Interface mutations in an antibody Fv designed against FlbT

The starting design is an antibody Fv that sits on the flagellar biosynthesis repressor FlbT of Rhodospirillales mainly through its heavy chain (HC), with the light chain (LC) at one edge.

Target sequence: MPLIIDLKPGEKLIINGAVLENASSNTKVRVLNDCSILRQKEILSDDDSVTPASRVYFALQCAYIFPSKRAEYLRMYSHYLDSYVMACPSAAILATEISEAVAEGHYYKALKSTRHLLDHENKVLGLLQHAAEAEVEAEAEAEAGVEAGAGGEEPGAAEE

Starting design: VH: EVQLVESGGGLVQPGGSLRLSCAASGFLGFWDKLHWVRQAPGKGLEWVSAIWVRIPNTYYADSVKGRFTISRDNSKNTLYLQMNSLRAEDTAVYYCARSSELEDSYSNAIDVWGQGTLVTVSS VL: DIQMTQSPSSLSASVGDRVTITCQASQDINDWFNWYQQKPGKAPKLLIYDATSLQTGVPSRFSGSGSGTDFTFTISSLQPEDIATYYCQQPFDTPWTFGQGTKVEIK

Folding the sequences together gives this model.
Amino acid sequence: MPLIIDLKPGEKLIINGAVLENASSNTKVRVLNDCSILRQKEILSDDDSVTPASRVYFALQCAYIFPSKRAEYLRMYSHYLDSYVMACPSAAILATEISEAVAEGHYYKALKSTRHLLDHENKVLGLLQHAAEAEVEAEAEAEAGVEAGAGGEEPGAAEE
Amino acid sequence: EVQLVESGGGLVQPGGSLRLSCAASGFLGFWDKLHWVRQAPGKGLEWVSAIWVRIPNTYYADSVKGRFTISRDNSKNTLYLQMNSLRAEDTAVYYCARSSELEDSYSNAIDVWGQGTLVTVSS
Amino acid sequence: DIQMTQSPSSLSASVGDRVTITCQASQDINDWFNWYQQKPGKAPKLLIYDATSLQTGVPSRFSGSGSGTDFTFTISSLQPEDIATYYCQQPFDTPWTFGQGTKVEIK
């Protein structure tokens, strides 16, 4: 079935690396054959790319959109992905999926797979924050009351 | 918050060259554009040139095409305007400016302006 | 190129007066239309974007209306600090163009 895309005035669409902008009123674009499509909302800005996984995504989106700078952005992508796996070995399977898509030149597929890396990172960061908060609370309880006894801390949850 | 500071203005003879710089501090959005807008003494605003922050496309007013070149150094967050074959009518205060997509819209508006740098083309 | 024709070129009004400035585009630009204020010796400042939307921090006495080719800027009650030159501008197509400006003075 042909894909229909709604575009607001000025809203951008990336098709096969070309950036299009709706220069008129609300419109619909029917995509008649297969192509790689990225919505404006799916593009990270620089201030949204401050975490290790988001830097992987940002480098890949730029490699997708900017073929003249693709080699530069792919070097950045490789560095950030390797660093991420080094810090979080549980992401190795996700990293392999991403790197295989990149090796095939399937950058849109690689970006979709990298969204799972963002989800993995959010889970890891959430677990680390909860552990840190529990440790601070336990230290505060110990400092505030000697008679209250020791606080407990719950270990992290499941891995992927 | 974005701040823009221009430099490089001065006195130059007709036919001469000058390079303006604009240092941006703060974050520039992916879909932002950077502009040069000029104002001759006692006159209105005239748009000169623009470049996307990320997209490699550049745009020029007809009055400067072939003489001026806009460029950006992403690593230094700095905008440039190379002005060649300068004429007396190029005499103006040159503003560096940022346009962005504002809330509730995908259209563009210039929401950050530098304080300007004066270029005087005179023999 | 899209021409922006601003009217009047200058006006003089009393504090508390309603001030109206018009701008006409030479072609349909939808609502891709901005108003700027420039006080003497200062850089311009964005007041209104998308023809009708008030920029953050701009007083509510400023408003804009119109779409297509005919646009209007209104100061509902002129204040002494509103002495400035006002410019309309289209971001619809390159080259981006400004109106010639409207100088607003207090009587």

All structures and binding outcomes here are computed, not measured. Numbering is sequential along each chain, and residues without an HC or LC label belong to the target.

In CDR-H1, HC Phe30 lies against Ile43, Ser45, Phe58 and Phe66, while HC Trp31 covers Lys12, Ile14, Val19, Gln40 and Ile43. HC Arg54 in CDR-H2 forms a salt bridge with Asp46. In CDR-H3, HC Glu101 pairs with Lys12, and HC Tyr106 rests on Lys8, Gly10, Glu11 and Gln40. Each mutant is compared with its parent, the best design so far.

1. HC G29N changes a CDR-H1 glycine with no steady contact, and LC W32M replaces a CDR-L1 tryptophan lying on Gly10. Applied to the starting design, the pair is predicted to benefit binding, and it is carried forward. HC Asn29 hydrogen-bonds to Ser45, LC Met32 rests on Pro9, and HC Phe30 trades its Ser45 contact for a backbone hydrogen bond to Asp46. The added polar anchoring may help, although neither mutation is tested alone.

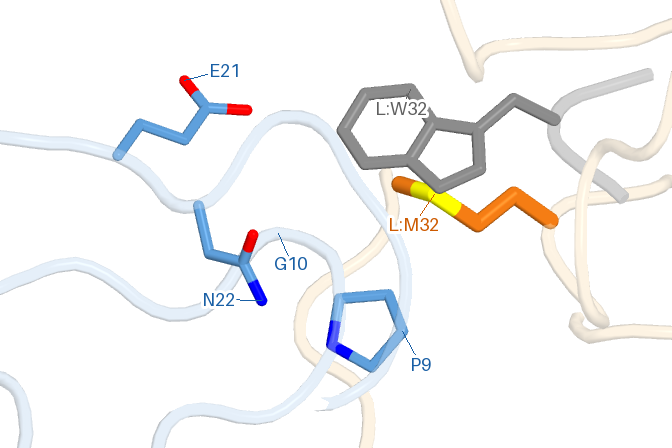
LC W32M near Pro9, Gly10 and Glu21, with the old side chain gray, the new one orange and target residues blue. These views use one predicted model apiece and draw its polar contacts as dashes; only those that persist from model to model count as bonds in the text.

2. HC N29D, F30Y and Y106P alter the partner of Ser45, the ring on Ile43, Phe58 and Phe66, and the ring over Gly10 and Glu11. Predicted binding deteriorates sharply against the parent. No reliable complex emerges, so new contacts cannot be assigned. Proline removes a broad aromatic face and constrains the backbone, while an added hydroxyl may suit the hydrophobic patch poorly.

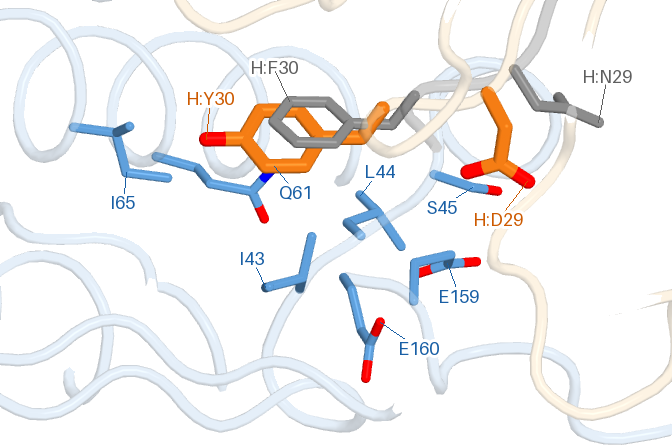
HC F30Y and N29D near Ile43, Leu44, Ser45 and Gln61.

3. HC F27S and L28V change residues that only graze Asp47 and Asp46, and HC E101D shortens the acid that engages Lys12 and Gln40. The net prediction is much poorer binding. The Fv shifts, HC Ser27 hydrogen-bonds to Asp47, and HC Asp101 keeps Gln40 but loses the salt bridge. Aspartate may be too short to reach both partners.

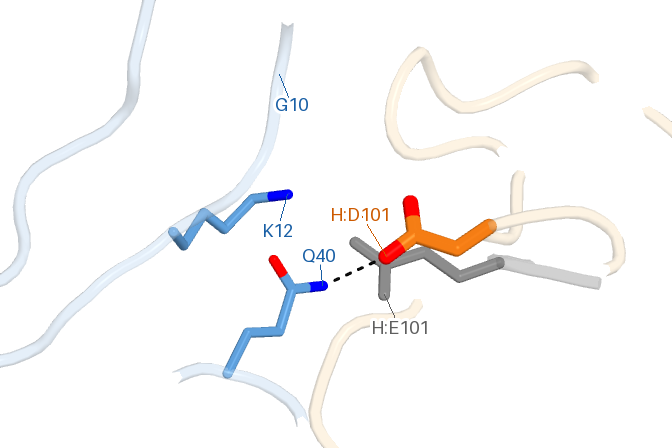
HC E101D with Gly10, Lys12 and Gln40.

4. HC I55F enlarges a CDR-H2 residue lacking steady contact, HC Y106F removes the hydroxyl from the ring over Gly10, and LC N30P replaces a residue touching Pro9. Predicted affinity is improved, and this mutant becomes the parent. HC Phe55 reaches Val19 and Phe66, HC Trp52 gains Glu21, and the other mutated positions keep their partners. Wider hydrophobic coverage is a plausible cause, though it is not isolated.

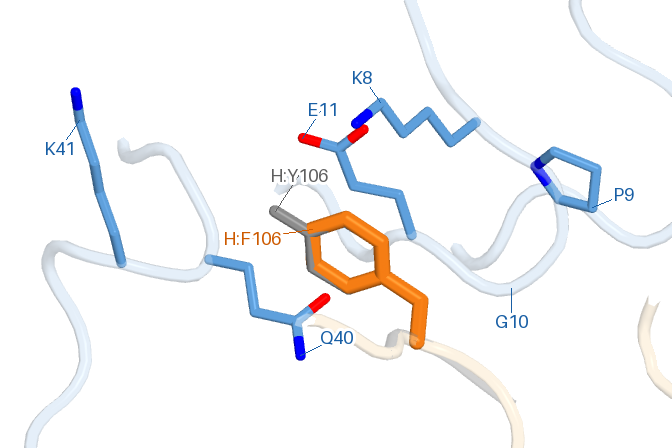
HC Y106F with Lys8, Gly10, Glu11 and Gln40.

5. HC N57F puts a ring at a CDR-H2 position without steady contact, and HC E101T removes the carboxylate held by Lys12 and Gln40. When these mutations are made, modelled binding drops steeply. The Fv sits differently, with HC Phe57 against Leu44, Val50, Ser54, Arg55 and Phe58, and HC Thr101 disengaged. The new packing apparently cannot make up for the original arrangement and its salt bridge.

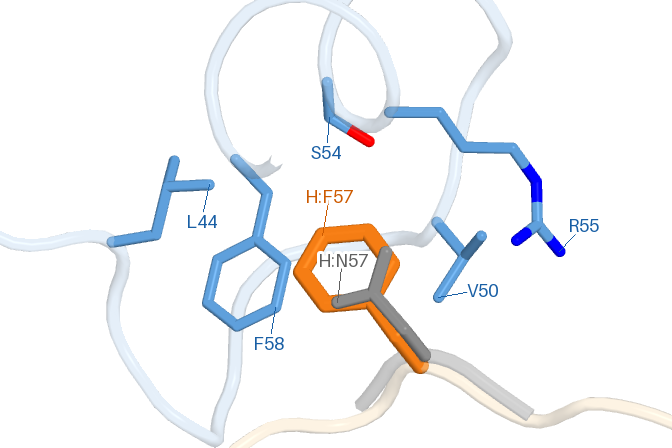
HC N57F near Leu44, Val50, Arg55 and Phe58, with the parent overlaid on the mutant's pose.

6. HC F27V and L28F change residues with little or no contact in the parent, and HC W31Y replaces the indole spanning Lys12, Val19, Gln40 and Ile43. The computed result is a large deterioration in binding. The mutant has no dependable placement, perhaps because tyrosine cannot cover the same mixed polar and nonpolar surface, or because the other mutations reshape CDR-H1.

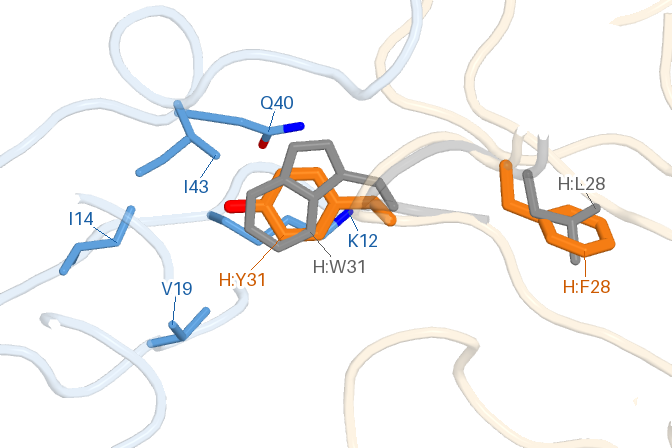
HC W31Y and L28F, overlaid on the parent's pose, near Lys12, Val19, Gln40 and Ile43.

7. HC L28R, N29S and E101V alter a marginal contact with Asp46, an amide now bonded to Ser45 and Asp47, and the salt bridge to Lys12. Together they are predicted to be highly detrimental to binding. The bound arrangement is uncertain. Valine cannot pair with lysine, and serine may fall short of the amide's partners.

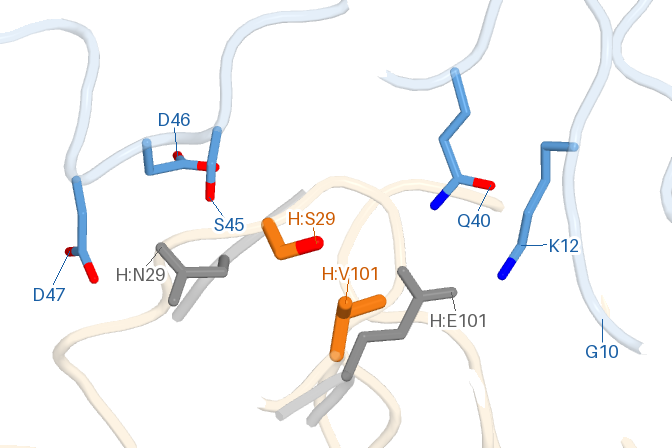
HC E101V and N29S, overlaid on the parent's pose, near Lys12, Gln40, Ser45 and Asp47.

8. HC N29I removes the amide bonded to Ser45 and Asp47, HC F55G deletes the ring on Val19 and Phe66, and LC F92W enlarges the CDR-L3 residue on Ser24. Modelled binding falls far below the parent's. No convincing complex forms. Losing polar and hydrophobic contacts together could account for this, leaving the effect of the LC mutation unknown.

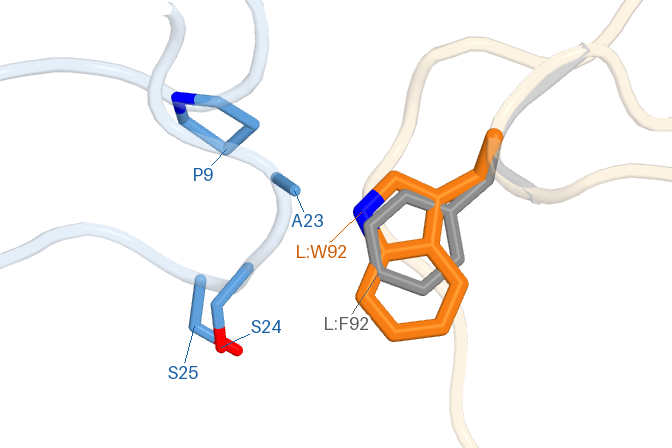
LC F92W, overlaid on the parent's pose, near Pro9, Ala23, Ser24 and Ser25.

9. HC F30L, F55V and F106S replace the two rings that share Phe66 and the ring spanning Lys8, Gly10, Glu11 and Gln40. Overall, much poorer binding is expected. The Fv cannot be placed with confidence, and the smaller side chains probably leave these surfaces poorly covered.

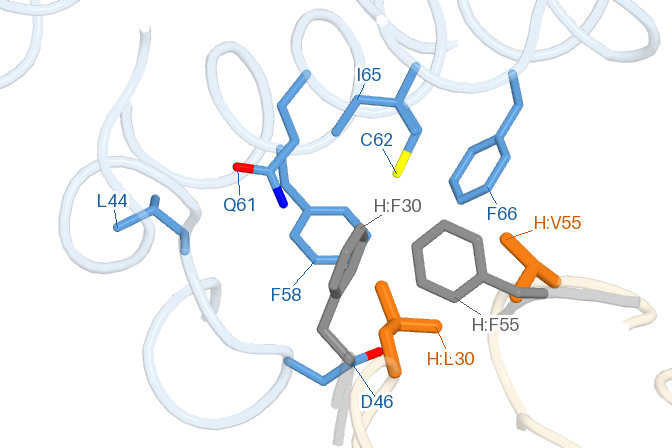
HC F30L and F55V, overlaid on the parent's pose, near Phe58, Ile65 and Phe66.

10. HC F106R puts a cation in place of the ring on Lys8, Gly10, Glu11 and Gln40, and LC M32W restores tryptophan where methionine touches Pro9. Predicted affinity is severely compromised. HC Arg106 keeps only Glu11, although LC Trp32 adds Gly10 and HC Phe30 and HC Phe55 gain Ile65. A flexible, charged side chain seems a poor substitute for a flat ring, particularly near Lys8.

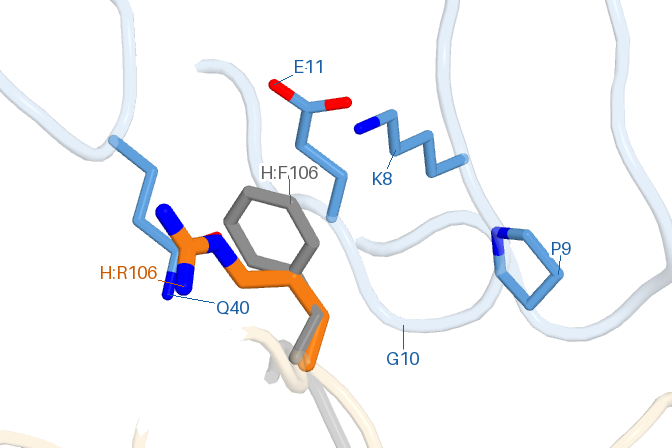
HC F106R with Lys8, Gly10, Glu11 and Gln40.

11. HC F106Y returns the hydroxyl to the ring over Gly10, again with LC M32W at the Pro9 contact. With these mutations, computed binding goes down. HC Tyr106 keeps the ring's partners and LC Trp32 touches Pro9 and Gly10, so contacts do not explain the decline. The loss is smaller than in mutant 10, which differs only at HC position 106, so tyrosine is favored over arginine there.

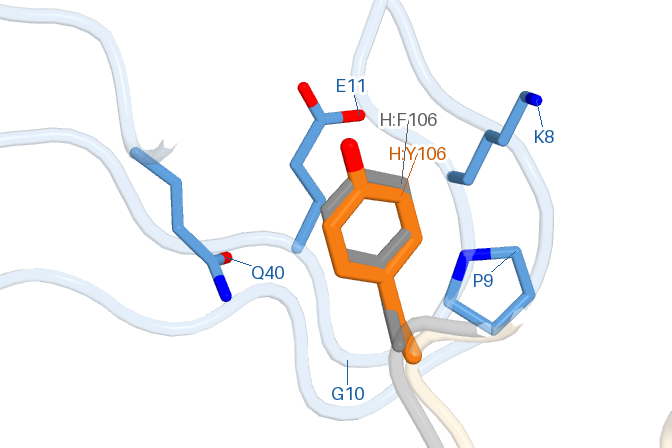
HC F106Y with Lys8, Pro9, Gly10 and Glu11.

12. HC N29G and F55I revert the amide at Ser45 and Asp47 and the ring on Val19 and Phe66. The prediction is that binding deteriorates. HC Gly29 merely brushes Asp46, HC Ile55 scarcely reaches Val19 and Phe66, and HC Phe30 loses its backbone bond to Asp46. This suggests that at least one of the two earlier mutations contributes to the parent's interface.

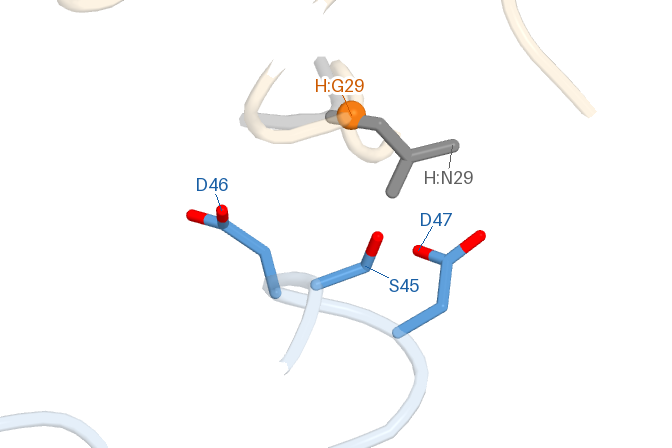
HC N29G with Ser45, Asp46 and Asp47.

13. HC L28F enlarges a residue that skims Asp46, HC F30Y adds a hydroxyl to the ring on Ile43, Phe58 and Phe66, and HC F106L replaces the ring over Gly10. In this parent, the set is predicted to be strongly detrimental to binding. No well-defined complex results. As in mutant 2, the cost could lie in burying a hydroxyl, in losing the CDR-H3 ring, or in both.

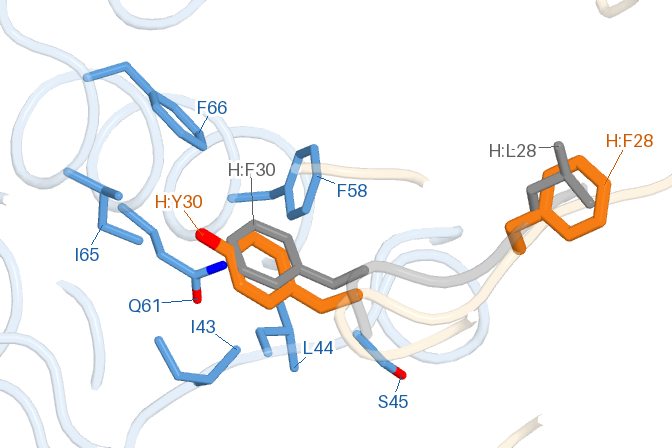
HC F30Y and L28F near Ile43, Phe58, Ile65 and Phe66.

14. HC N29W replaces the amide at Ser45 and Asp47, and HC W52F shrinks the ring on Lys12 and Glu21. HC R54H replaces the arginine that pairs with Asp46, touches Phe58 and hydrogen-bonds to Tyr73. Predicted binding weakens relative to the parent. HC Trp29 still bonds to Asp47, but HC Phe52 and HC His54 make only glancing contacts, and the HC Phe30 backbone bond disappears. A looser hold on Asp46 is a likely contributor.

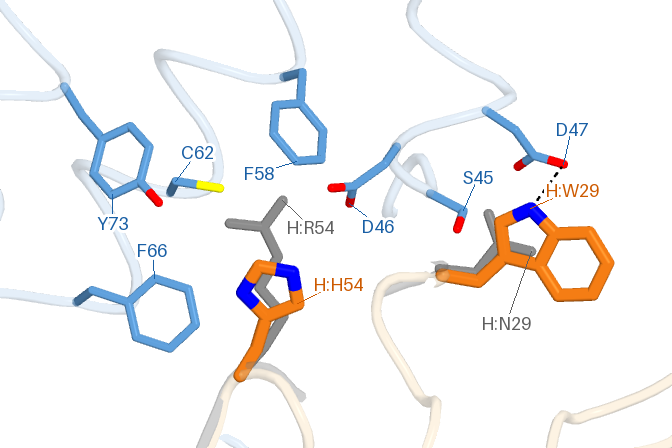
HC N29W and R54H near Asp46, Asp47, Phe58 and Tyr73.

15. HC L28V trims a residue at the fringe of Asp46, HC F30E puts an acid where a ring meets Ile43, Phe58 and Phe66, and HC E101P removes the partner of Lys12 and Gln40. The net prediction is far poorer binding. The mutant's position on the target is unresolved. A charge in the hydrophobic patch and a missing salt bridge are each plausible causes.

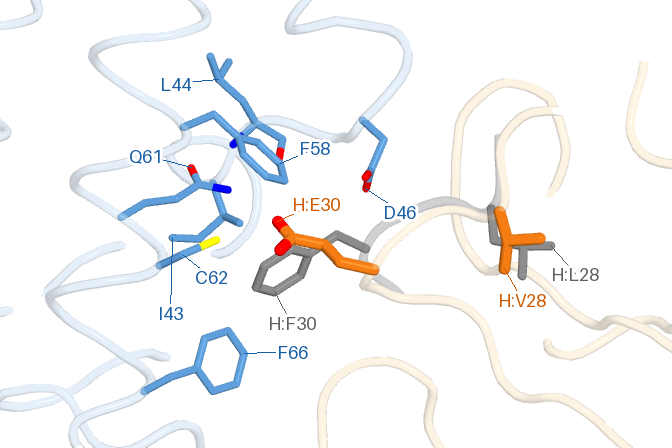
HC F30E and L28V, overlaid on the parent's pose, near Ile43, Asp46, Phe58 and Phe66.

16. HC R54Y replaces the arginine engaging Asp46, Phe58 and Tyr73, HC F106Y adds a hydroxyl to the ring over Gly10, and LC F33L changes a CDR-L1 residue without steady contact. When these mutations are made, predicted binding goes up, and all three are kept. HC Tyr54 hydrogen-bonds to Asp46 and lies against it, Phe58 and Phe66, while HC Asn29 gains packing with Asp47. HC Tyr106 keeps the same partners, and LC Leu33 stays off the target. Tyrosine may suit a site where an acid borders aromatic residues, but the gain cannot be assigned to one mutation.

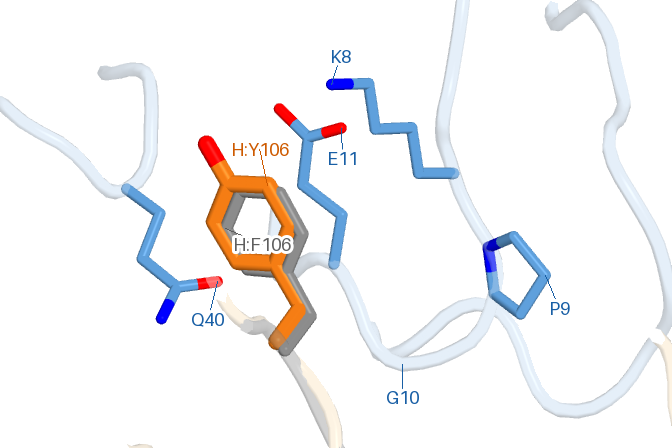
HC F106Y with Lys8, Gly10, Glu11 and Gln40.

Mutant 16 is the best design overall, with a confidently modelled interface and far better predicted binding than the starting design. It carries HC G29N, R54Y and I55F, and LC N30P, W32M and F33L.

Final design: VH: EVQLVESGGGLVQPGGSLRLSCAASGFLNFWDKLHWVRQAPGKGLEWVSAIWVYFPNTYYADSVKGRFTISRDNSKNTLYLQMNSLRAEDTAVYYCARSSELEDSYSNAIDVWGQGTLVTVSS VL: DIQMTQSPSSLSASVGDRVTITCQASQDIPDMLNWYQQKPGKAPKLLIYDATSLQTGVPSRFSGSGSGTDFTFTISSLQPEDIATYYCQQPFDTPWTFGQGTKVEIK

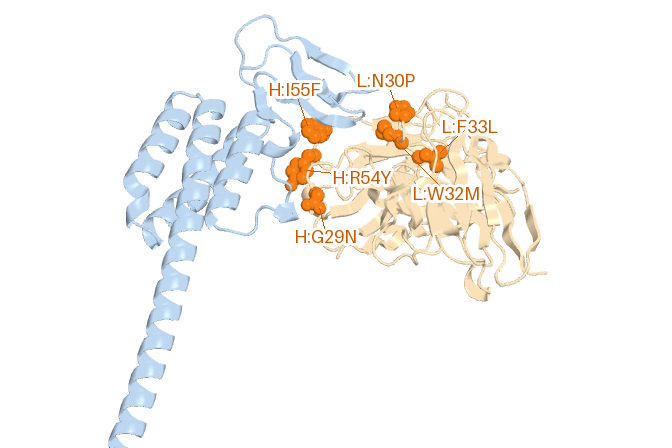
The final complex, with the target pale blue, the binder pale orange and side chains that differ from the start as orange spheres.

The predictions favor aromatic coverage of the hydrophobic surface formed by Val19, Ile43, Phe58 and Phe66, supplied by HC Phe30, HC Trp31, HC Tyr54 and HC Phe55. They also favor polar anchors on either side: the HC Asn29 amide and a hydrogen-bond donor at HC position 54 for the stretch from Ser45 to Asp47, and the full reach of HC Glu101 for Lys12 and Gln40. HC position 106 is best served by a flat ring, either phenylalanine or tyrosine. At the edge, nonpolar LC Pro30 and LC Met32 meet Pro9, and LC Phe92 meets Ser24.

Because the mutations come in groups, most single-position preferences remain inferences. With that caveat, the predictions argue against shortening or neutralizing HC Glu101, making HC Phe30 smaller or more polar, shrinking the other HC interface rings, and replacing HC Asn29.